# Mutating a nanobody against acylphosphatase

The target is acylphosphatase from Synechococcus sp.: MSDRVRVHVWIRGRVQGVGFRAHTEAMALHAGVQGWVRNLRDGRVEAVFEGSPAAVEAMLRWCQQGSPGSVVEAIEQRSEPPEGLPTFEIRPTV

The starting binder is a nanobody: DVQLQESGGGLVQAGGSLRLSCAASGSISSFLIVGWWRQAPGKEREFVARIIDGEDTRLADSVKGRFTISIDSAENTLALQMNRLKPEDTAVYYCFAIDRPIYWGQGTQVTVSS

Co-folded model of the target and the binder:
Amino acid sequence: MSDRVRVHVWIRGRVQGVGFRAHTEAMALHAGVQGWVRNLRDGRVEAVFEGSPAAVEAMLRWCQQGSPGSVVEAIEQRSEPPEGLPTFEIRPTV
Amino acid sequence: DVQLQESGGGLVQAGGSLRLSCAASGSISSFLIVGWWRQAPGKEREFVARIIDGEDTRLADSVKGRFTISIDSAENTLALQMNRLKPEDTAVYYCFAIDRPIYWGQGTQVTVSS
Repeated sequence: MSDRVRVHVWIRGRVQGVGFRAHTEAMALHAGVQGWVRNLRDGRVEAVFEGSPAAVEAMLRWCQQGSPGSVVEAIEQRSEPPEGLPTFEIRPTV
Repeated sequence: DVQLQESGGGLVQAGGSLRLSCAASGSISSFLIVGWWRQAPGKEREFVARIIDGEDTRLADSVKGRFTISIDSAENTLALQMNRLKPEDTAVYYCFAIDRPIYWGQGTQVTVSS
């Protein structure tokens, strides 16, 4: 797949305890995105999205609003070389 | 609140065709992602196809070359054209649309007889 991209994000706001990780996983399945999502102990959500440019862009736009009940205040993002991740998973909190 | 309604299901012989439609109470082209999943009896649901931003399409490998997904803006519907149907395509087909949460239709039965 020659047009695969990877974007790493850090999401701040009211984003923990509101189903954000579960919704992110569901969104990734529907968009066809691989990667992972986890809570950080400082209150942020961290995620990696790998896939086609259109699918990853859809994930990024969804993250700006987040799950129902969430309040997303800021997203930091960084483009990275694709790793070739095979699935999308929820990872342990760190 | 968004309402989705599928139509076009039915009984067809193997090798035949069906066209499914999904009507939305809002503008179908305004959703981030729209698409179709299916579920055969006793099996887990299976991704079929989706469109991102009305432009970028992806189909499951099992239906590539046989199914086509499209948006009809004039009719405000999402369509799934299913050709060269196989008994393995027998399932309830669910339309979905994503804005912030995921909205689902109630499903339409497709039965392909051998």

The site is mostly helical. Target A26, M27, H30 and A31 form one patch, met largely by the binder's CDR3 loop and framework. Target A54, A55 and A58, beside the charged E57 and R61, form another, facing CDR2. Binder R100 hydrogen-bonds to the target backbone at Q65 and in the following loop.

All structures and effects here come from computed assessment of the interface, not from measurement. Numbering is sequential along each chain and follows no antibody scheme. Every mutation is in the binder, and each mutant is built on and compared with the baseline, the best design so far.

## I52->L

Problem: If the binder carries I52->L in CDR2, does its predicted binding get stronger?

Solution: No, it is predicted to weaken instead. Binder I52 rests against target A55 and A58, whereas the mutant cannot be placed reliably. Leucine is equally hydrophobic but branches farther from the backbone, so shape may matter against these small alanines. I52 stays.

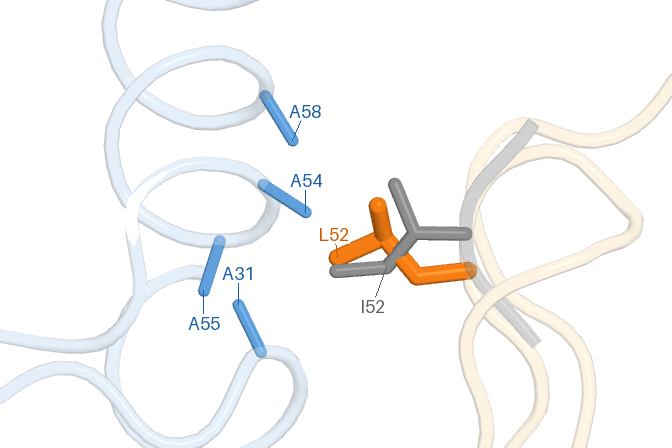
I52->L is shown with the old side chain in gray, the new in orange, and target A31, A54, A55 and A58 in blue. Only one of the repeated predictions is pictured each time, with dashes for its possible hydrogen bonds; the text follows the consensus of the predictions, so the two can differ.

## P101->Y

Problem: Compared with the baseline, does P101->Y in CDR3 improve predicted binding?

Solution: No, predicted binding is on a par. Proline only grazes target P68, while tyrosine lies against it, and binder I102 gains contact with target M27. Aromatic rings often pair well with proline, but these added contacts bring no clear benefit. The baseline is unchanged.

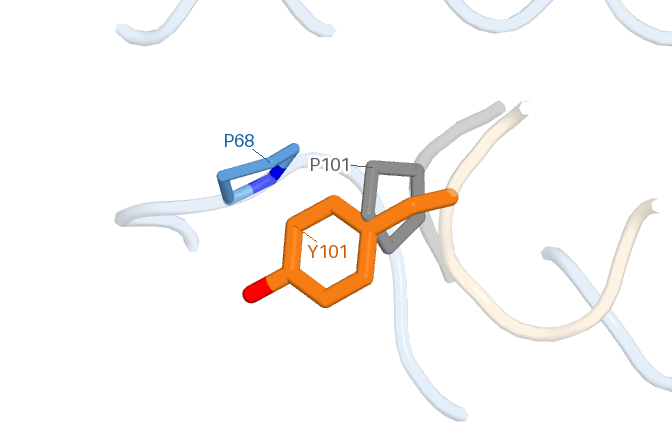
P101->Y is shown beside target P68.

## I52->F and D56->Q

Problem: With I52->F and D56->Q in CDR2, does the modelled binder hold on any differently?

Solution: Yes, it is predicted to lose much of its hold. In the baseline, I52 meets target A55 and A58, and D56 meets target A54; the mutant has no dependable placement. A phenyl ring may crowd this helix, though the glutamine could also contribute. Neither is kept.

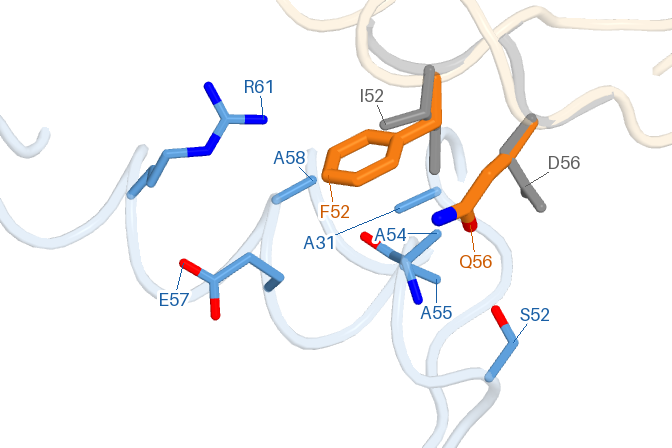
I52->F and D56->Q are laid onto the earlier pose, with target A31, S52, A54, A55, E57, A58 and R61.

## I52->L and D99->M

Problem: Where does I52->L, paired with D99->M in CDR3, stand relative to the baseline?

Solution: Far behind it in predicted binding. Binder D99 only brushes target W62, and the mutant's pose is too uncertain to supply new contacts. Since I52->L alone costs less, methionine seems to add harm, for reasons the contacts do not reveal. Both are dropped.

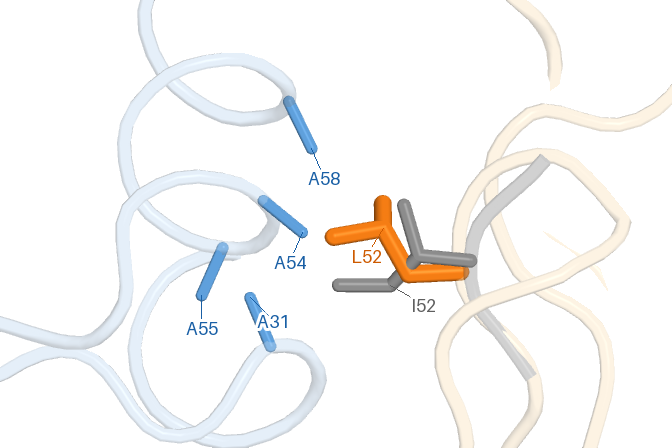
I52->L is laid onto the earlier pose, with target A31, A54, A55 and A58.

## R58->Q and P101->Y

Problem: Is R58->Q in CDR2, together with P101->Y, likely to harm binding?

Solution: No, it is predicted to be beneficial, and this mutant becomes the baseline. Binder R58 hardly reaches target A31 and G32, whereas the shorter, neutral Q58 hydrogen-bonds to target S52. Binder Y101 again lies against target P68.

Nearby, binder R50 moves its hydrogen bond from the backbone of target A31 to that of H30, binder I52 trades target A58 for A54, and binder L32 leaves target A58. Because P101->Y alone is neutral, the gain probably depends on glutamine, by itself or together with tyrosine.

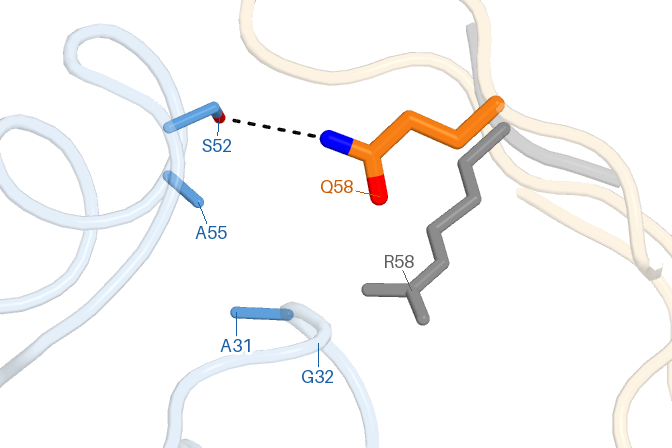
R58->Q is shown with target A31, G32, S52 and A55.

## Q58->L and I98->Y

Problem: Predict the effect of Q58->L, with I98->Y in CDR3, on complex formation.

Solution: Complex formation is predicted to be strongly disfavoured. Leucine cannot keep the hydrogen bond to target S52. Tyrosine retains isoleucine's contacts with target M27 and H30, adds A26, and hydrogen-bonds to the backbone of H23 and M27. However, binder R50 and R100 lose hydrogen bonds to target H30 and W62, respectively. The bulky ring may displace its neighbours, but either mutation could be responsible. Neither is kept.

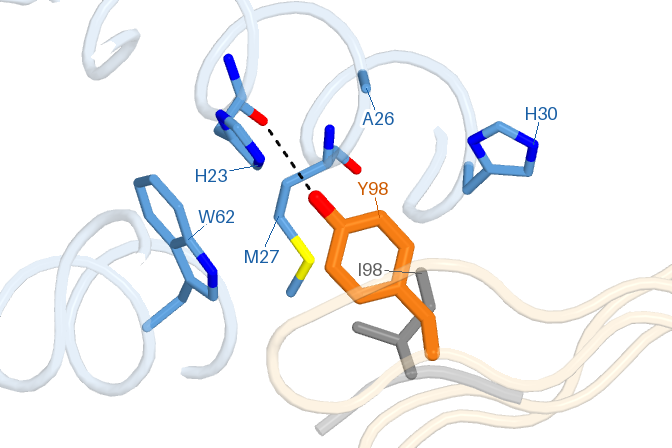
I98->Y is shown with target H23, A26, M27, H30 and W62.

## D56->T and F96->I

Problem: If the binder carries D56->T in CDR2 and F96->I in CDR3, does its predicted binding get stronger?

Solution: Yes, it is predicted to get stronger, and both join the baseline. Threonine keeps contact with target A54 but gives up the hydrogen bond that D56 makes to target S52 at this stage. Isoleucine, like phenylalanine, sits against target H30. No new contact explains the gain; less negative charge near target E57 or an easier fit at H30 might contribute.

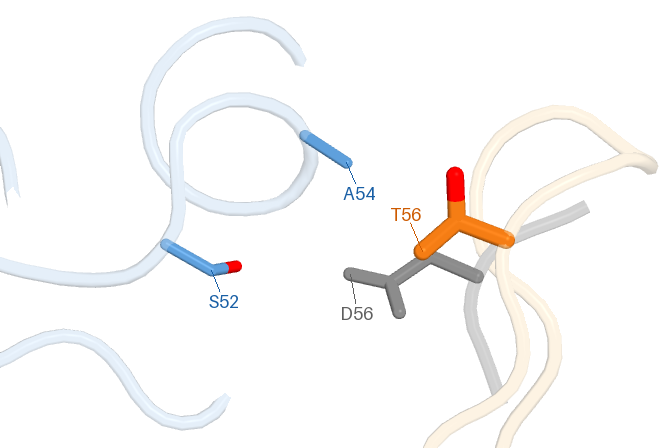
D56->T is shown with target S52 and A54.

## I98->T and Y101->G

Problem: Compared with the baseline, do I98->T and Y101->G in CDR3 improve predicted binding?

Solution: No, predicted binding declines. Threonine keeps target M27 but loses H30, and glycine has no side chain to cover target P68. Binder L32 also shifts from target R61 to A58. Lost nonpolar contact is a plausible cause, though the two mutations are not separated. The baseline stands.

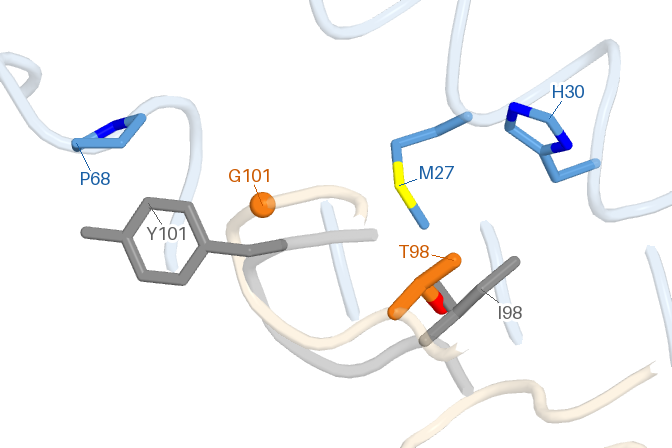
I98->T and Y101->G are shown with target M27, H30 and P68.

## D53->L

Problem: If we swap in D53->L in CDR2, does the modelled binder hold on any differently?

Solution: Yes, it is predicted to hold on better, and L53 enters the baseline. Aspartate forms a salt bridge with target R61, whereas leucine nestles against target E57, A58 and R61. Binder I33 also gains target A58. Glutamate and arginine have nonpolar stems beneath their charged tips, and covering these along with the alanine may be worth more than a salt bridge that competes with water.

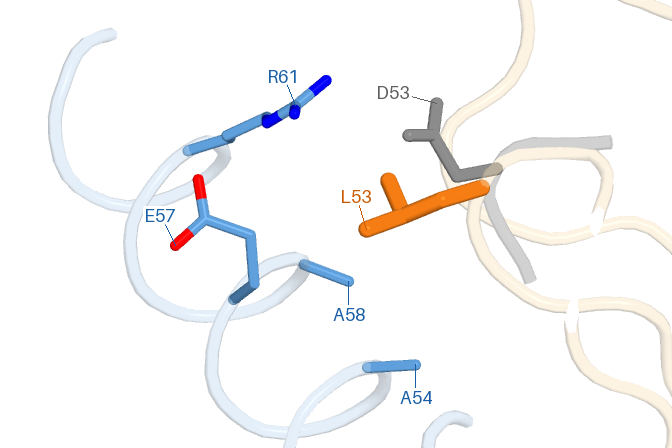
D53->L is shown with target A54, E57, A58 and R61.

## I96->F and I102->V

Problem: Where does the CDR3 mutant with I96->F and I102->V stand relative to the baseline?

Solution: Behind it in predicted binding. The restored phenylalanine only skims target H30, which isoleucine contacts fully. Valine, a carbon shorter than I102, keeps target M27 and H30 but loses A26. Both may loosen the fit along this helix, and neither is kept.

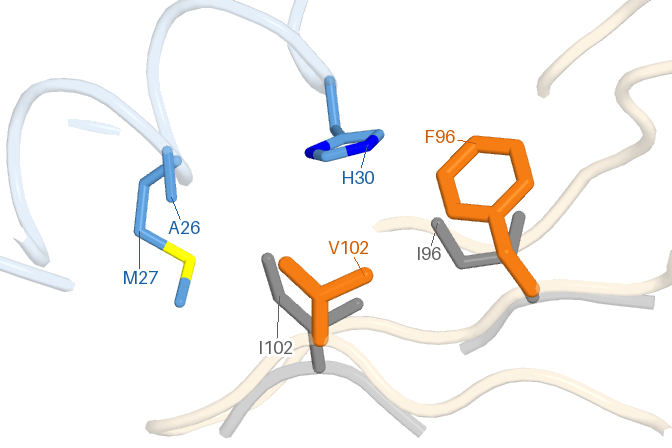
I102->V and I96->F are shown with target A26, M27 and H30.

## L53->K and I102->A

Problem: Are L53->K and I102->A likely to harm binding?

Solution: Yes, they are predicted to be very harmful. Binder L53 covers target E57, A58 and R61, and binder I102 covers target A26, M27 and H30; the mutant yields no trustworthy pose. Lysine may repel target R61 while alanine leaves the other patch uncovered, disturbing both at once. The baseline stands.

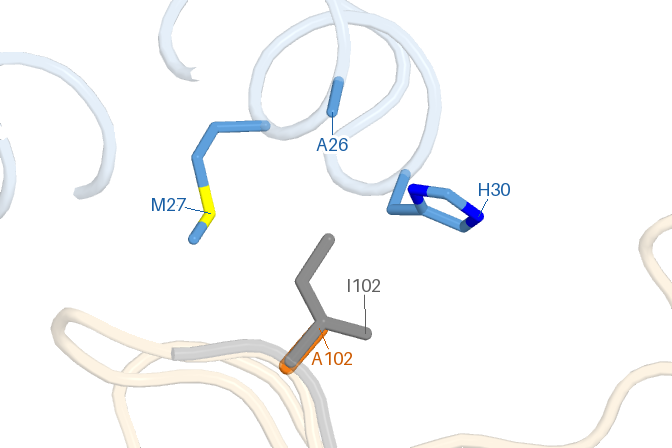
I102->A is laid onto the earlier pose, with target A26, M27 and H30.

## I96->P and I98->A

Problem: Predict the effect of I96->P and I98->A in CDR3 on complex formation.

Solution: They are predicted to leave it about unaffected. Proline preserves the contact with target H30. Alanine keeps target M27 and loses H30, but binder I33 now reaches that histidine, perhaps compensating. A large side chain at binder position 98 thus seems dispensable in this setting. The mutant is not adopted.

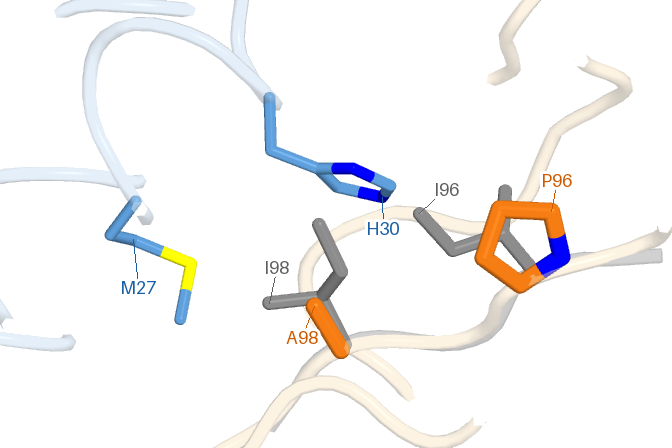
I98->A and I96->P are shown with target M27 and H30.

## D99->N

Problem: If the binder carries D99->N in CDR3, does its predicted binding get stronger?

Solution: No, it is expected to stay about the same. Aspartate and asparagine both make only glancing contact with target M27 and W62. Removing the charge while preserving the shape apparently matters little at this fringe position. D99 stays.

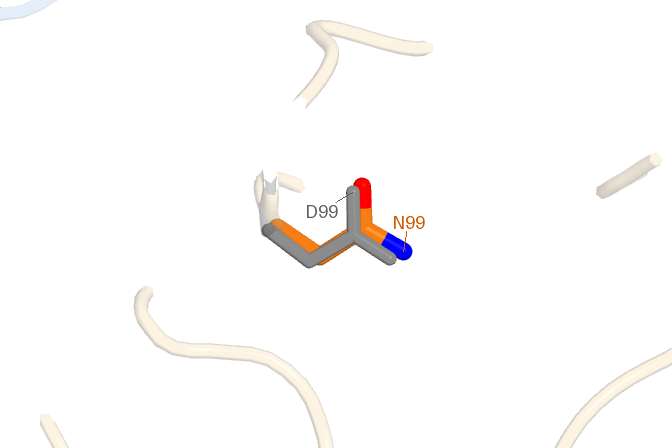
D99->N is shown with no target residue close enough to be drawn.

## L53->F

Problem: Compared with the baseline, does L53->F improve predicted binding?

Solution: No, predicted binding is comparable. Phenylalanine covers target E57, A58 and R61 just as leucine does. This patch seems to accept either nonpolar shape without rewarding extra bulk. L53 stays.

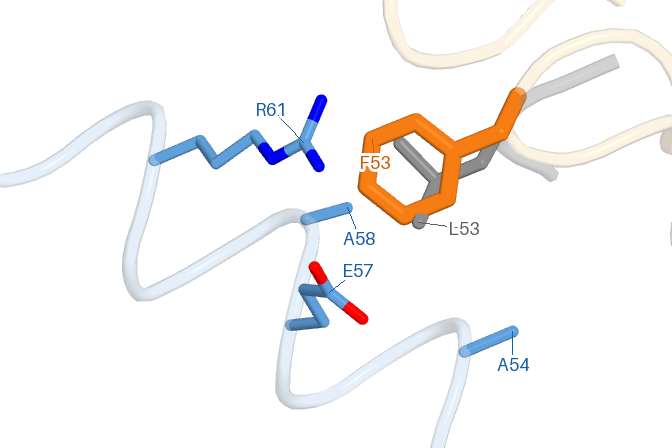
L53->F is shown with target A54, E57, A58 and R61.

## I33->F and Y101->A

Problem: With I33->F in CDR1 and Y101->A in CDR3, does the modelled binder hold on any differently?

Solution: Yes, its predicted hold weakens. Phenylalanine keeps target A31 and A58 and adds A55, while alanine gives up target P68 and scarcely reaches M27. Losing the tyrosine ring may outweigh the added contact, or F33 may be too bulky. Both are dropped.

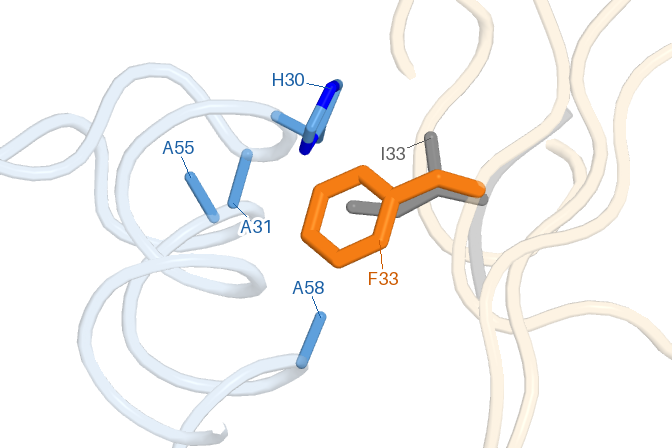
I33->F is shown with target H30, A31, A55 and A58.

## L53->N and Y101->G

Problem: Where does the mutant with L53->N and Y101->G stand relative to the baseline?

Solution: It trails in predicted binding. Polar asparagine makes only faint contact with target A54, E57 and R61, glycine abandons target P68, and binder I33 loses target A58. Reduced nonpolar coverage at either mutated position could account for the decline. Neither is kept.

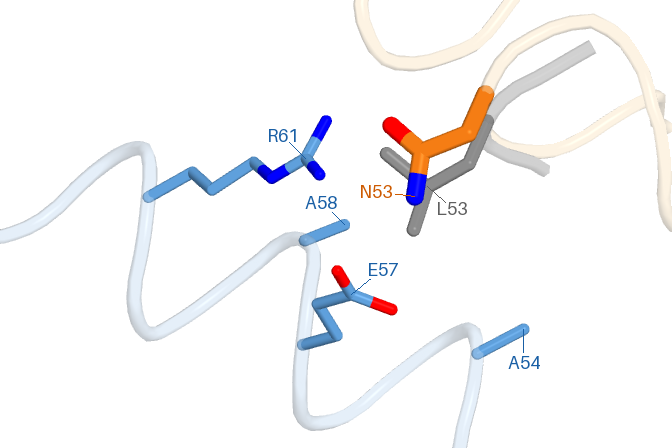
L53->N is shown with target A54, E57, A58 and R61.

## L53->E and I98->A

Problem: Are L53->E and I98->A likely to harm binding?

Solution: Yes, they are predicted to be harmful. Glutamate restores a salt bridge with target R61 but loses E57 and A58. Alanine again loses target H30, which binder I33 picks up while leaving target A58. Since I98->A is tolerated alongside I96->P, glutamate is the likelier cause, though it is not tested alone. The baseline stands.

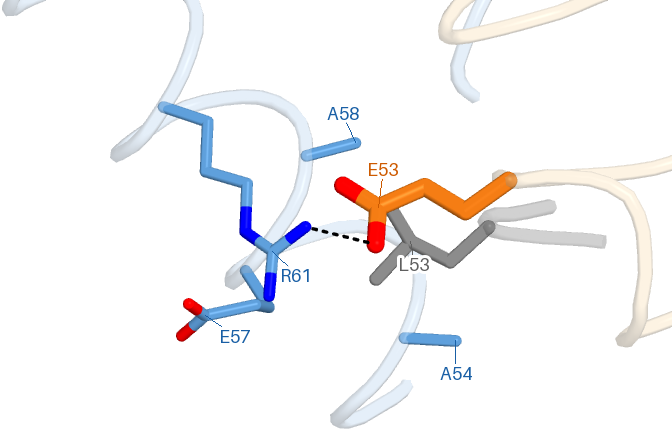
L53->E is shown with target A54, E57, A58 and R61.

## What this target wants from a binder

The best design carries D53->L, D56->T, R58->Q, F96->I and P101->Y. Its interface is confidently modelled, and its predicted binding is far better than that of the start.

Its sequence is: DVQLQESGGGLVQAGGSLRLSCAASGSISSFLIVGWWRQAPGKEREFVARIILGETTQLADSVKGRFTISIDSAENTLALQMNRLKPEDTAVYYCIAIDRYIYWGQGTQVTVSS

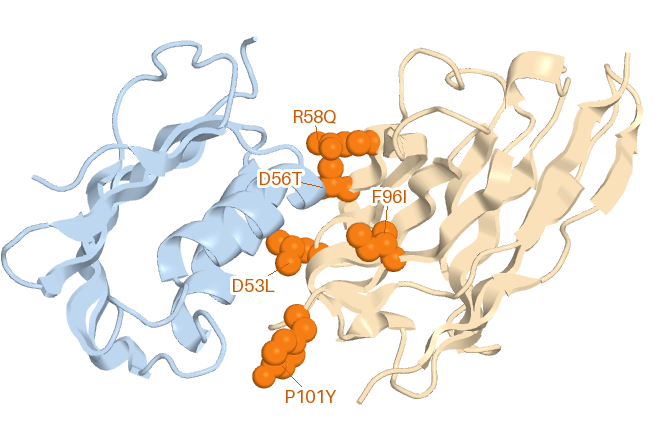
The final complex is shown with the target in pale blue, the binder in pale orange, and side chains that differ from the start as orange spheres.

The predictions favour nonpolar coverage of both helical patches. Around target M27 and H30, binder W37, I96, I98, I102 and W104 supply it, with I33 against target A31 and A58. Moderate aliphatic side chains suit binder positions 96 and 102, and the smaller pair P96 and A98 is tolerated. On the other helix, the predictions favour isoleucine at binder position 52 and leucine or phenylalanine at 53, in preference to a salt bridge with target R61.

Around these patches, they favour binder Q58 hydrogen-bonding to target S52, T56 beside target A54, and Y101 over target P68, although each enters as part of a pair. Binder R50 and R100 provide hydrogen bonds to the target backbone but are never varied.

The clearest thing to avoid is leucine at binder position 52. Evidence from double mutants also argues against aromatic bulk at 33, 52 or 98, polar or charged residues at 53, leucine at 58, methionine at 99, and trimming Y101 or I102.